User: Which surface of the arabinose operon regulatory protein does this 64-residue minibinder cover?

Target: MPNQDKNIKRSKEILTSYFAFLDQHIDDVVQGRVPEFMELNQIARELAVSHQHLSDTIQQETGHHPCHFYDEKIIDQAKKLLKETEVPIAQVAMQLTYDPSNFSKFFKKWTGQTPGNFRKSISDQ

Starting binder: MKTAREIFREGLEALNLTKDEAEVFPTVDSLQYEIEKEYGKKINVSEEEARKIFKEVRDEYFAQ

The predicted pose of the binder on its target:
């Protein structure tokens, strides 16, 4: 059935578009181009799919909820800022729209360590 | 069977977060996911309806 091949290609397109959208959107937040992170229904609208279809597709393709990847990519951006710049931890938090204490809790929840300890661990001496 | 509202309310009570502490989650969807992952059973409504219900329950919970 051609629908099976079409569905696989369409699902991969949605997955690829979702990840690409997240990367761009998180950068837009960090750069101050948008004021806050979008919710999944807004992202689904931007991708021209229903929220249910997005969630079903990501779950089917990856075994994970869409927020798994969204939160992970926010953490990846935080790590990049901590590695590549010397800006204060509080400024990294604010670029990600966080109060600094909540940023530290979020970062530790995902990585097992505070942002400060993470930055120290990657310092080259 | 617990309704979506009951699941979300009980999940927020179990997490026992202040409004400020709820901001650890980068989006409302992220907080909802944490509850569904830890405390939620299969919720028999669409993702769109679940989101609407969670937002209502969250707003009621933190307004008290």

Model: It covers several helices and loops, from the target's Glu39, Leu40, Asn41, His51 and Gln52 to a largely hydrophobic patch of Ile74, Tyr98 and Phe106, edged by Asp71 and Lys109. The binder uses helices 2 to 4 and the loop joining helices 2 and 3. All structures and binding effects here are computed rather than measured.

User: Taking the start as the working design, what happens with Phe25 to Arg and Val28 to Leu?

Model: Predicted affinity is lower. Originally, the binder's Phe25 lies against target Lys109, and Val28 meets target Glu39 with a backbone hydrogen bond. The variant cannot be placed reliably, so its contacts are unknown.

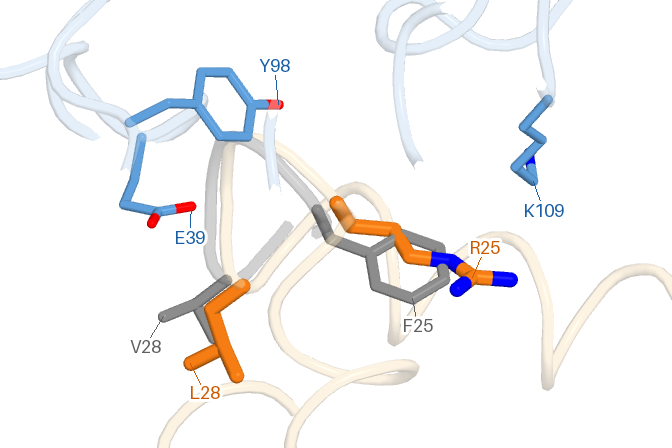
Phe25 to Arg and Val28 to Leu, old side chains gray and new orange, with target Glu39, Tyr98 and Lys109 in blue. These views use one predicted model apiece and draw its polar contacts as dashes; the description keeps to bonds found in a majority of the models.

User: What about Val28 to Phe with Tyr33 to Arg?

Model: This is a far poorer predicted binder, with no dependable pose. Both changes are in helix 3: phenylalanine may crowd target Glu39, while arginine replaces a ring resting on target His65 and Cys67.

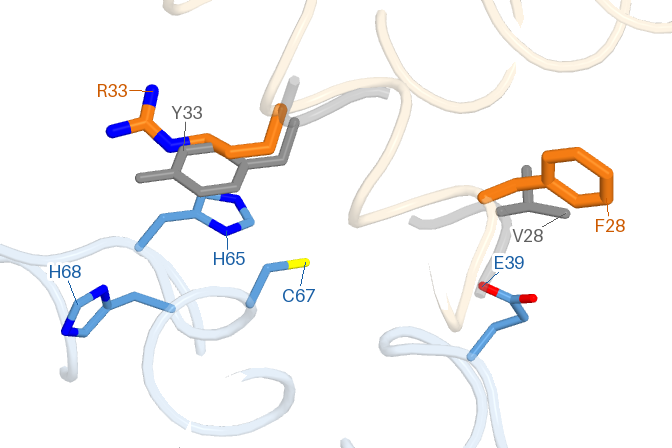
Val28 to Phe and Tyr33 to Arg, with target Glu39, His65 and Cys67.

User: Phe25 to Met and Glu48 to Thr?

Model: The modelled interaction gets much weaker, and the placement is uncertain. Flexible methionine may support target Lys109 less well than a ring, and threonine in helix 4 may fall short of target His51.

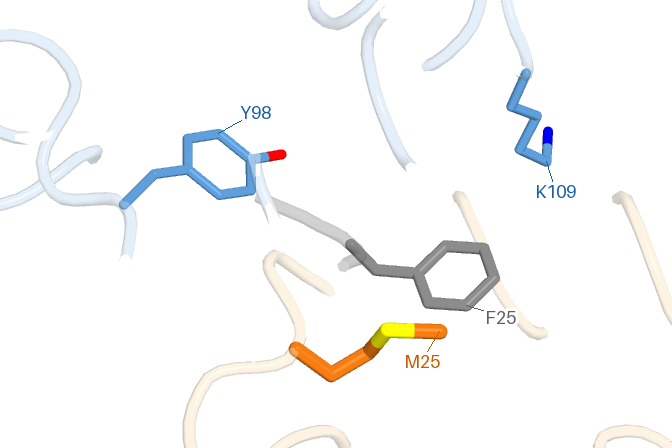
Phe25 to Met, overlaid on the earlier pose, with target Tyr98 and Lys109.

User: Asp29 to Ser and Glu47 to Asn?

Model: Predicted affinity is far lower. The binder's Asp29 hydrogen-bonds to the backbone of target Leu40, and Glu47 lies along target Gln52 and Ser55. Shorter replacements might loosen either site, but no trustworthy pose shows which.

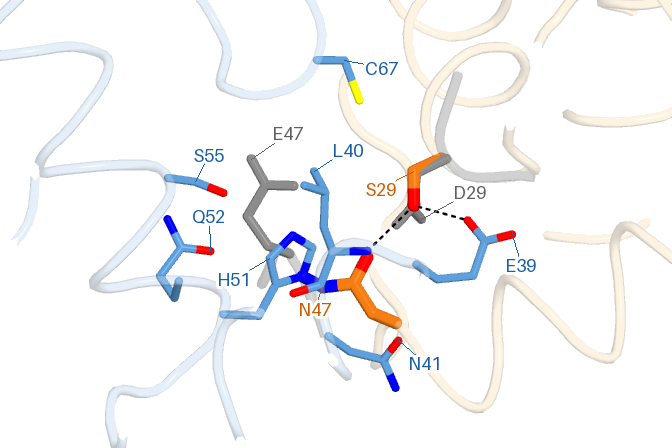
Asp29 to Ser and Glu47 to Asn, with target Leu40, Gln52 and Ser55.

User: Asp29 to Glu and Glu34 to Asp?

Model: The design is a much poorer predicted binder, without a settled pose. Charge is preserved, so length probably matters, either beside target Leu40 or in the salt bridge from binder Glu34 to target Lys109.

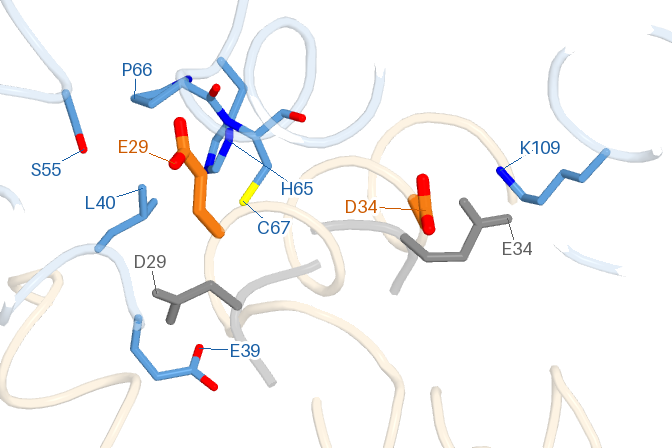
Asp29 to Glu and Glu34 to Asp, overlaid on the earlier pose, with target Leu40 and Lys109.

User: Glu23 to Asp and Asp29 to Leu?

Model: These make the modelled interaction far weaker and leave its geometry unresolved. Binder Glu23 only grazes the target, so the likelier cost is leucine, whose side chain cannot hydrogen-bond to target Leu40.

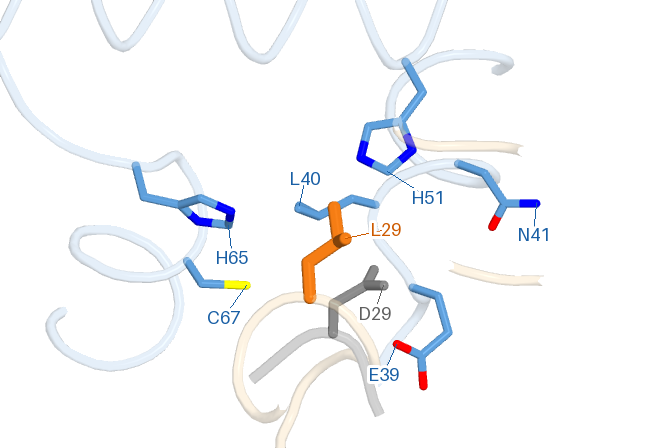
Asp29 to Leu, overlaid on the earlier pose, with target Glu39 and Leu40.

User: Val24 to Ala and Phe25 to Leu?

Model: Predicted affinity is much lower, with no reliable placement. Val24, in binder helix 2, nestles among target Asn102, Lys105 and Phe106. Trimming it while removing the neighbouring ring probably sacrifices hydrophobic contact.

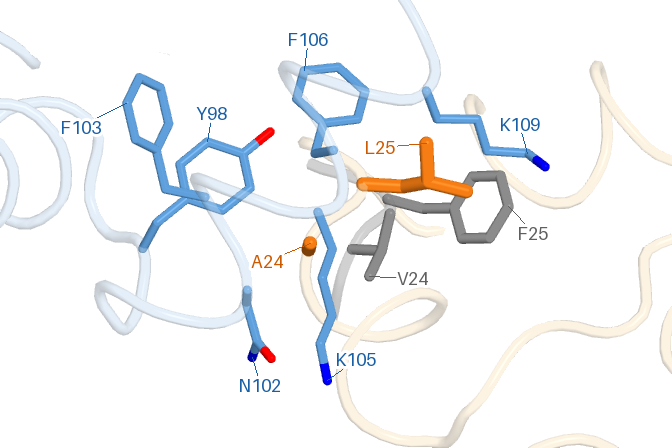
Val24 to Ala and Phe25 to Leu, with target Asn102, Phe106 and Lys109.

User: What does Pro26 to Phe do alone?

Model: It gives a far poorer predicted binder that cannot be confidently positioned. The binder's loop proline fits against target Asp71, Ile74 and Phe106. Phenylalanine is hydrophobic too, suggesting that proline's compactness or rigidity is what counts.

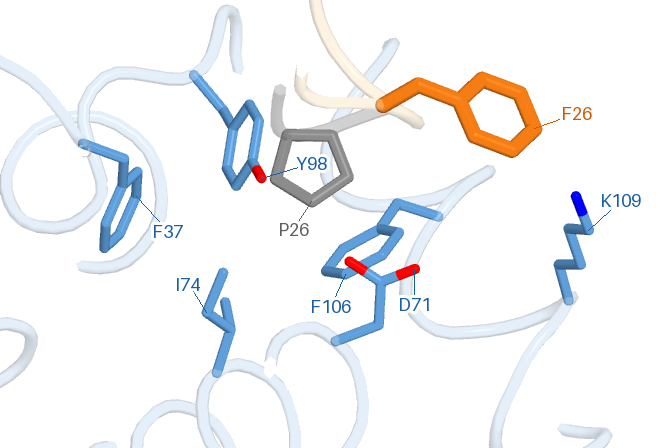
Pro26 to Phe, with target Asp71, Ile74 and Phe106.

User: Glu21 to Ala and Thr27 to Lys?

Model: The modelled interaction gets weaker, and the pose is doubtful. Binder Glu21 is peripheral, whereas Thr27 sits against target Glu39 and Tyr70, where a long lysine may fit badly despite its complementary charge.

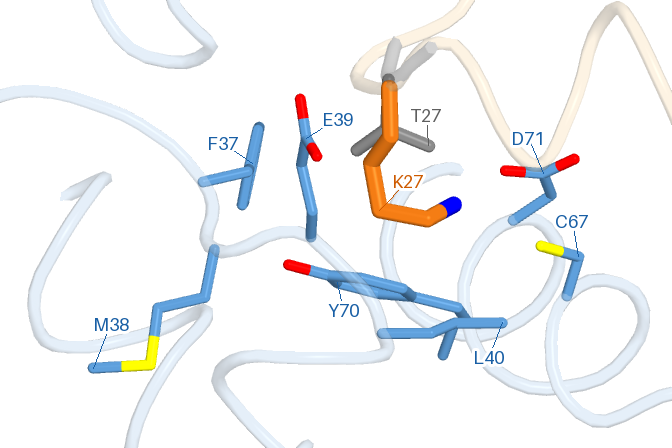
Thr27 to Lys, with target Glu39 and Tyr70.

User: Pro26 to Gly and Glu36 to Lys?

Model: Predicted affinity comes out far lower, with no clear pose. Binder Glu36 only brushes target His65. Glycine removes the ring facing target Ile74 and Phe106 and may slacken the loop.

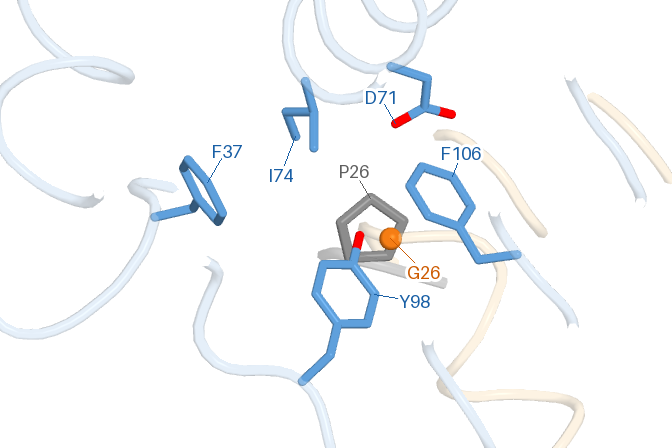
Pro26 to Gly, with target Ile74 and Phe106.

User: Glu23 to Lys?

Model: Predicted affinity is higher, and this becomes the working design. Either side chain only skims target Tyr98 and Asn102, so local contacts do not explain the gain. Elsewhere, target Glu39 gains salt bridges to binder Arg51 and Lys55, while losing its contact with binder Thr27 and its backbone hydrogen bonds with Val28 and Asp29.

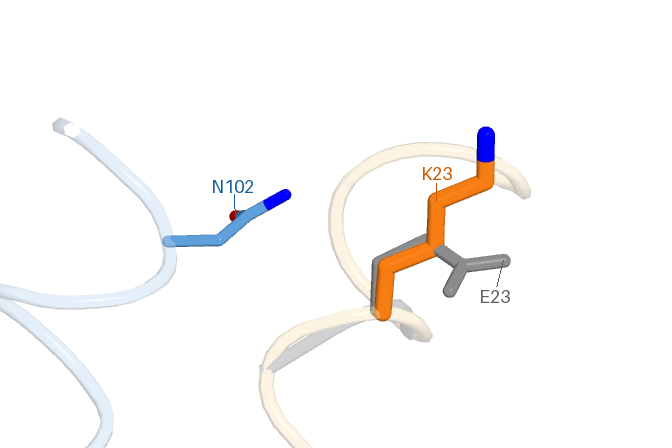
Glu23 to Lys, with target Asn102.

User: Lys23 to Leu and Ser30 to Ile?

Model: The result is a much poorer predicted binder of uncertain orientation. Besides losing the lysine, it swaps a hydroxyl that hydrogen-bonds to target Asp71 for a bulky nonpolar group, probably a poor neighbour for a carboxylate.

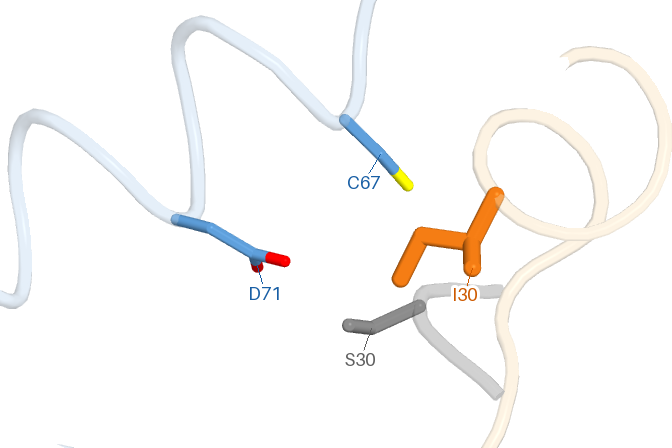
Ser30 to Ile, overlaid on the earlier pose, with target Cys67 and Asp71.

User: Asp29 to Ser and Ser46 to Asp?

Model: The modelled interaction gets stronger, and both changes join Lys23 in the working design. Ser29 keeps the bond to target Leu40 and adds side-chain and backbone hydrogen bonds to target Glu39, which plausibly prefers a hydroxyl to another acid. Binder Val28 regains its backbone bond there, although the salt bridges to Glu39 disappear. Loop position 46 hardly meets target Gln52 before or after.

Ser29 also appears in the much weaker design carrying Asn47 and Glu23, so context seems to matter, and neither change earns sole credit.

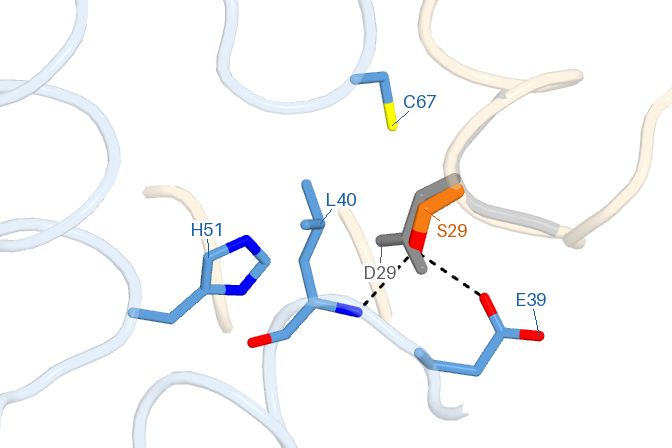
Asp29 to Ser, with target Glu39 and Leu40.

User: Phe25 to Val and Pro26 to Met?

Model: Predicted affinity is far lower, and no convincing pose emerges. The binder loop loses both rings, probably disturbing its fit against target Lys109 and the proline's site, which now includes target Tyr98.

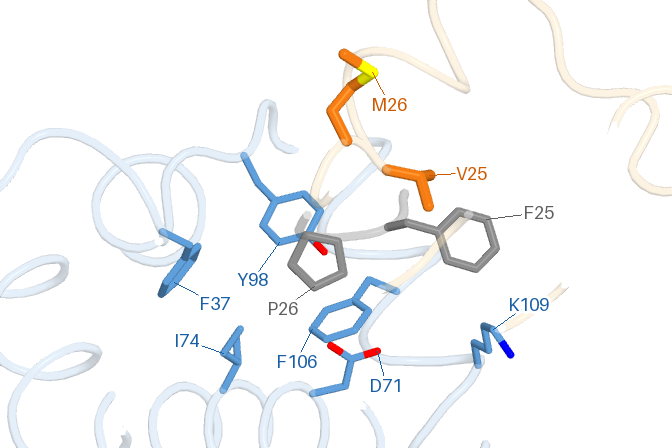
Phe25 to Val and Pro26 to Met, overlaid on the earlier pose, with target Tyr98, Phe106 and Lys109.

User: Lys23 to Ala?

Model: Alanine makes a far poorer predicted binder. It has no lasting target contact, but lysine only grazes target Tyr98 and Asn102, leaving so large an effect unexplained. Longer-range electrostatics may contribute.

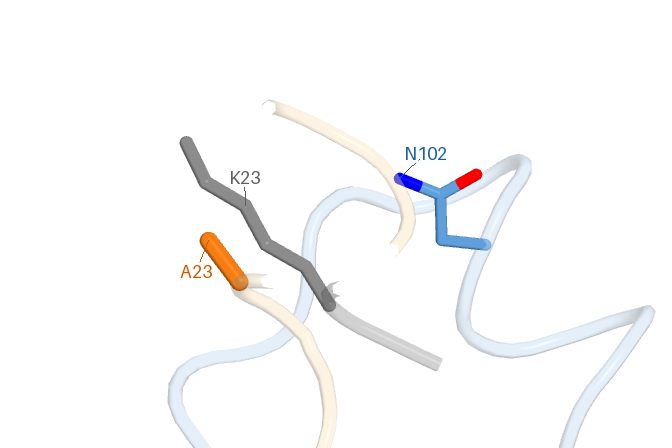
Lys23 to Ala, with target Asn102.

User: Lys42 to Gln and Arg51 to Phe?

Model: This is a better predicted binder, so the working design takes both. In binder helix 4, Arg51 leans on target Asn41, while Phe51 covers both Asn41 and Glu39, perhaps offering them a broader, firmer surface. Binder Glu48 gains a hydrogen bond to target His51, as Glu47 loses one to target Ser55. Loop position 42 makes no persistent contact either way, so phenylalanine is the likelier contributor, though it is not tested alone.

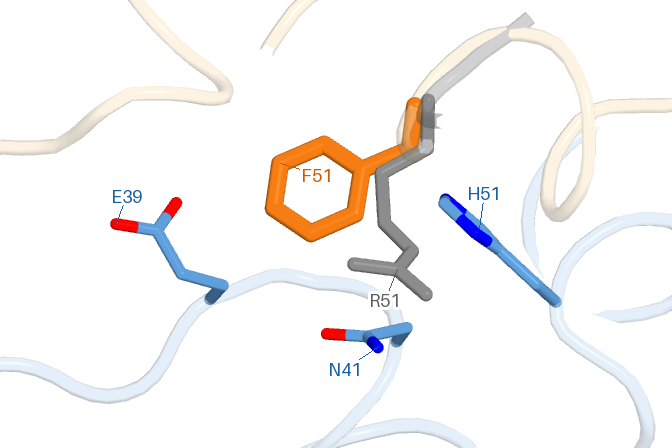
Arg51 to Phe, with target Glu39, Asn41 and His51.

User: Asp46 to Ala?

Model: Predicted affinity is essentially unchanged, and the working design keeps Asp46. Both residues scarcely reach target Gln52, suggesting that binder Ser29 matters more in the earlier pairing.

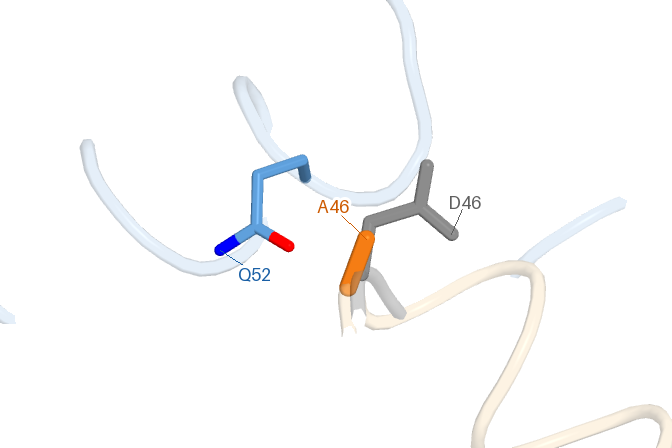
Asp46 to Ala, with target Gln52.

User: Pro26 to Arg and Phe51 to Thr?

Model: The modelled interaction gets much weaker, with no credible placement. Arginine would bring bulk and charge to the proline's largely hydrophobic site, while threonine removes the ring covering target Glu39 and Asn41.

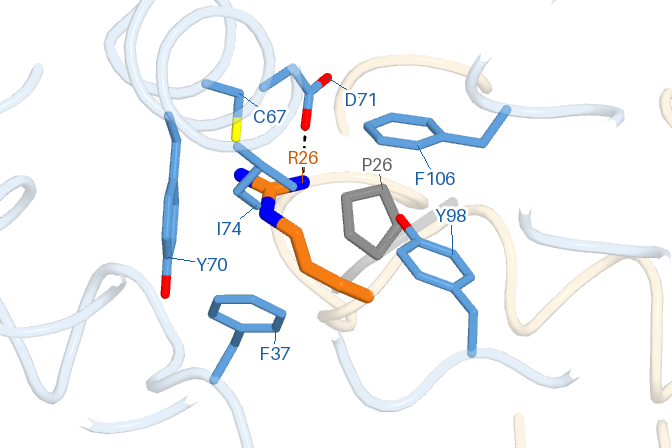
Pro26 to Arg, with target Ile74, Tyr98 and Phe106.

User: Glu34 to His and Glu47 to Asp?

Model: Predicted affinity is lower. Binder His34 loses the salt bridge to target Lys109, and Asp47, presumably too short, no longer holds target His51, Gln52 or Ser55. Binder Asp20 and Val24 also lose contacts with target Asn102.

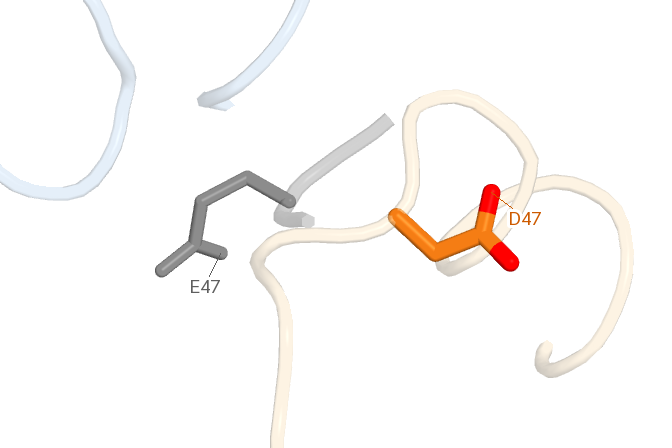
Glu47 to Asp, with the old binder overlaid on the new pose.

User: Which design ranks highest overall?

Model: The one combining Glu23 to Lys, Asp29 to Ser, Lys42 to Gln, Ser46 to Asp and Arg51 to Phe. Its predicted affinity is far higher than the start's, and its interface is confidently modelled.

Final binder: MKTAREIFREGLEALNLTKDEAKVFPTVSSLQYEIEKEYGKQINVDEEEAFKIFKEVRDEYFAQ

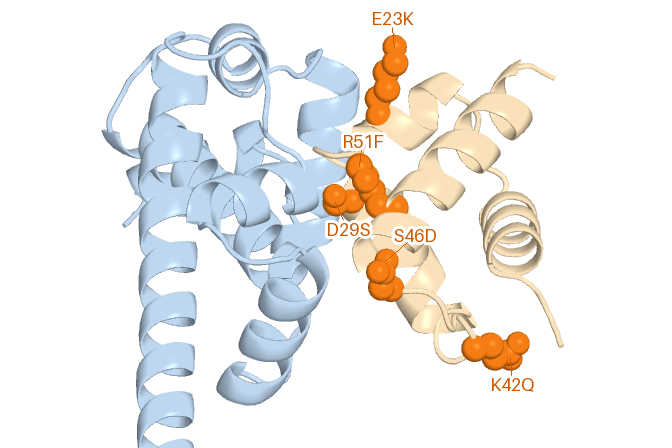
The final complex, target pale blue and binder pale orange, with side chains differing from the start as orange spheres.

User: What does this target want from a binder?

Model: The predictions favor a closely fitting hydrophobic segment: binder Val24, Phe25 and Pro26, against target Ile74, Tyr98, Phe106 and Lys109. Next come small side chains, with binder Thr27, Val28 and Ser29 around target Glu39, and Ser30 bonding to target Asp71.

They also favor full-length glutamates at binder positions 34, 47 and 48, reaching target Lys109, Gln52 and His51, and probably an aromatic ring at binder position 51. Lysine is preferred at 23 despite little direct contact, while 46 accepts aspartate or alanine.

The clearest things to avoid are replacing binder Pro26 and trimming Lys23 to alanine. Bulkier residues at 27 to 30 and shortened interface glutamates also accompany lower predicted affinity, though that evidence comes from paired changes.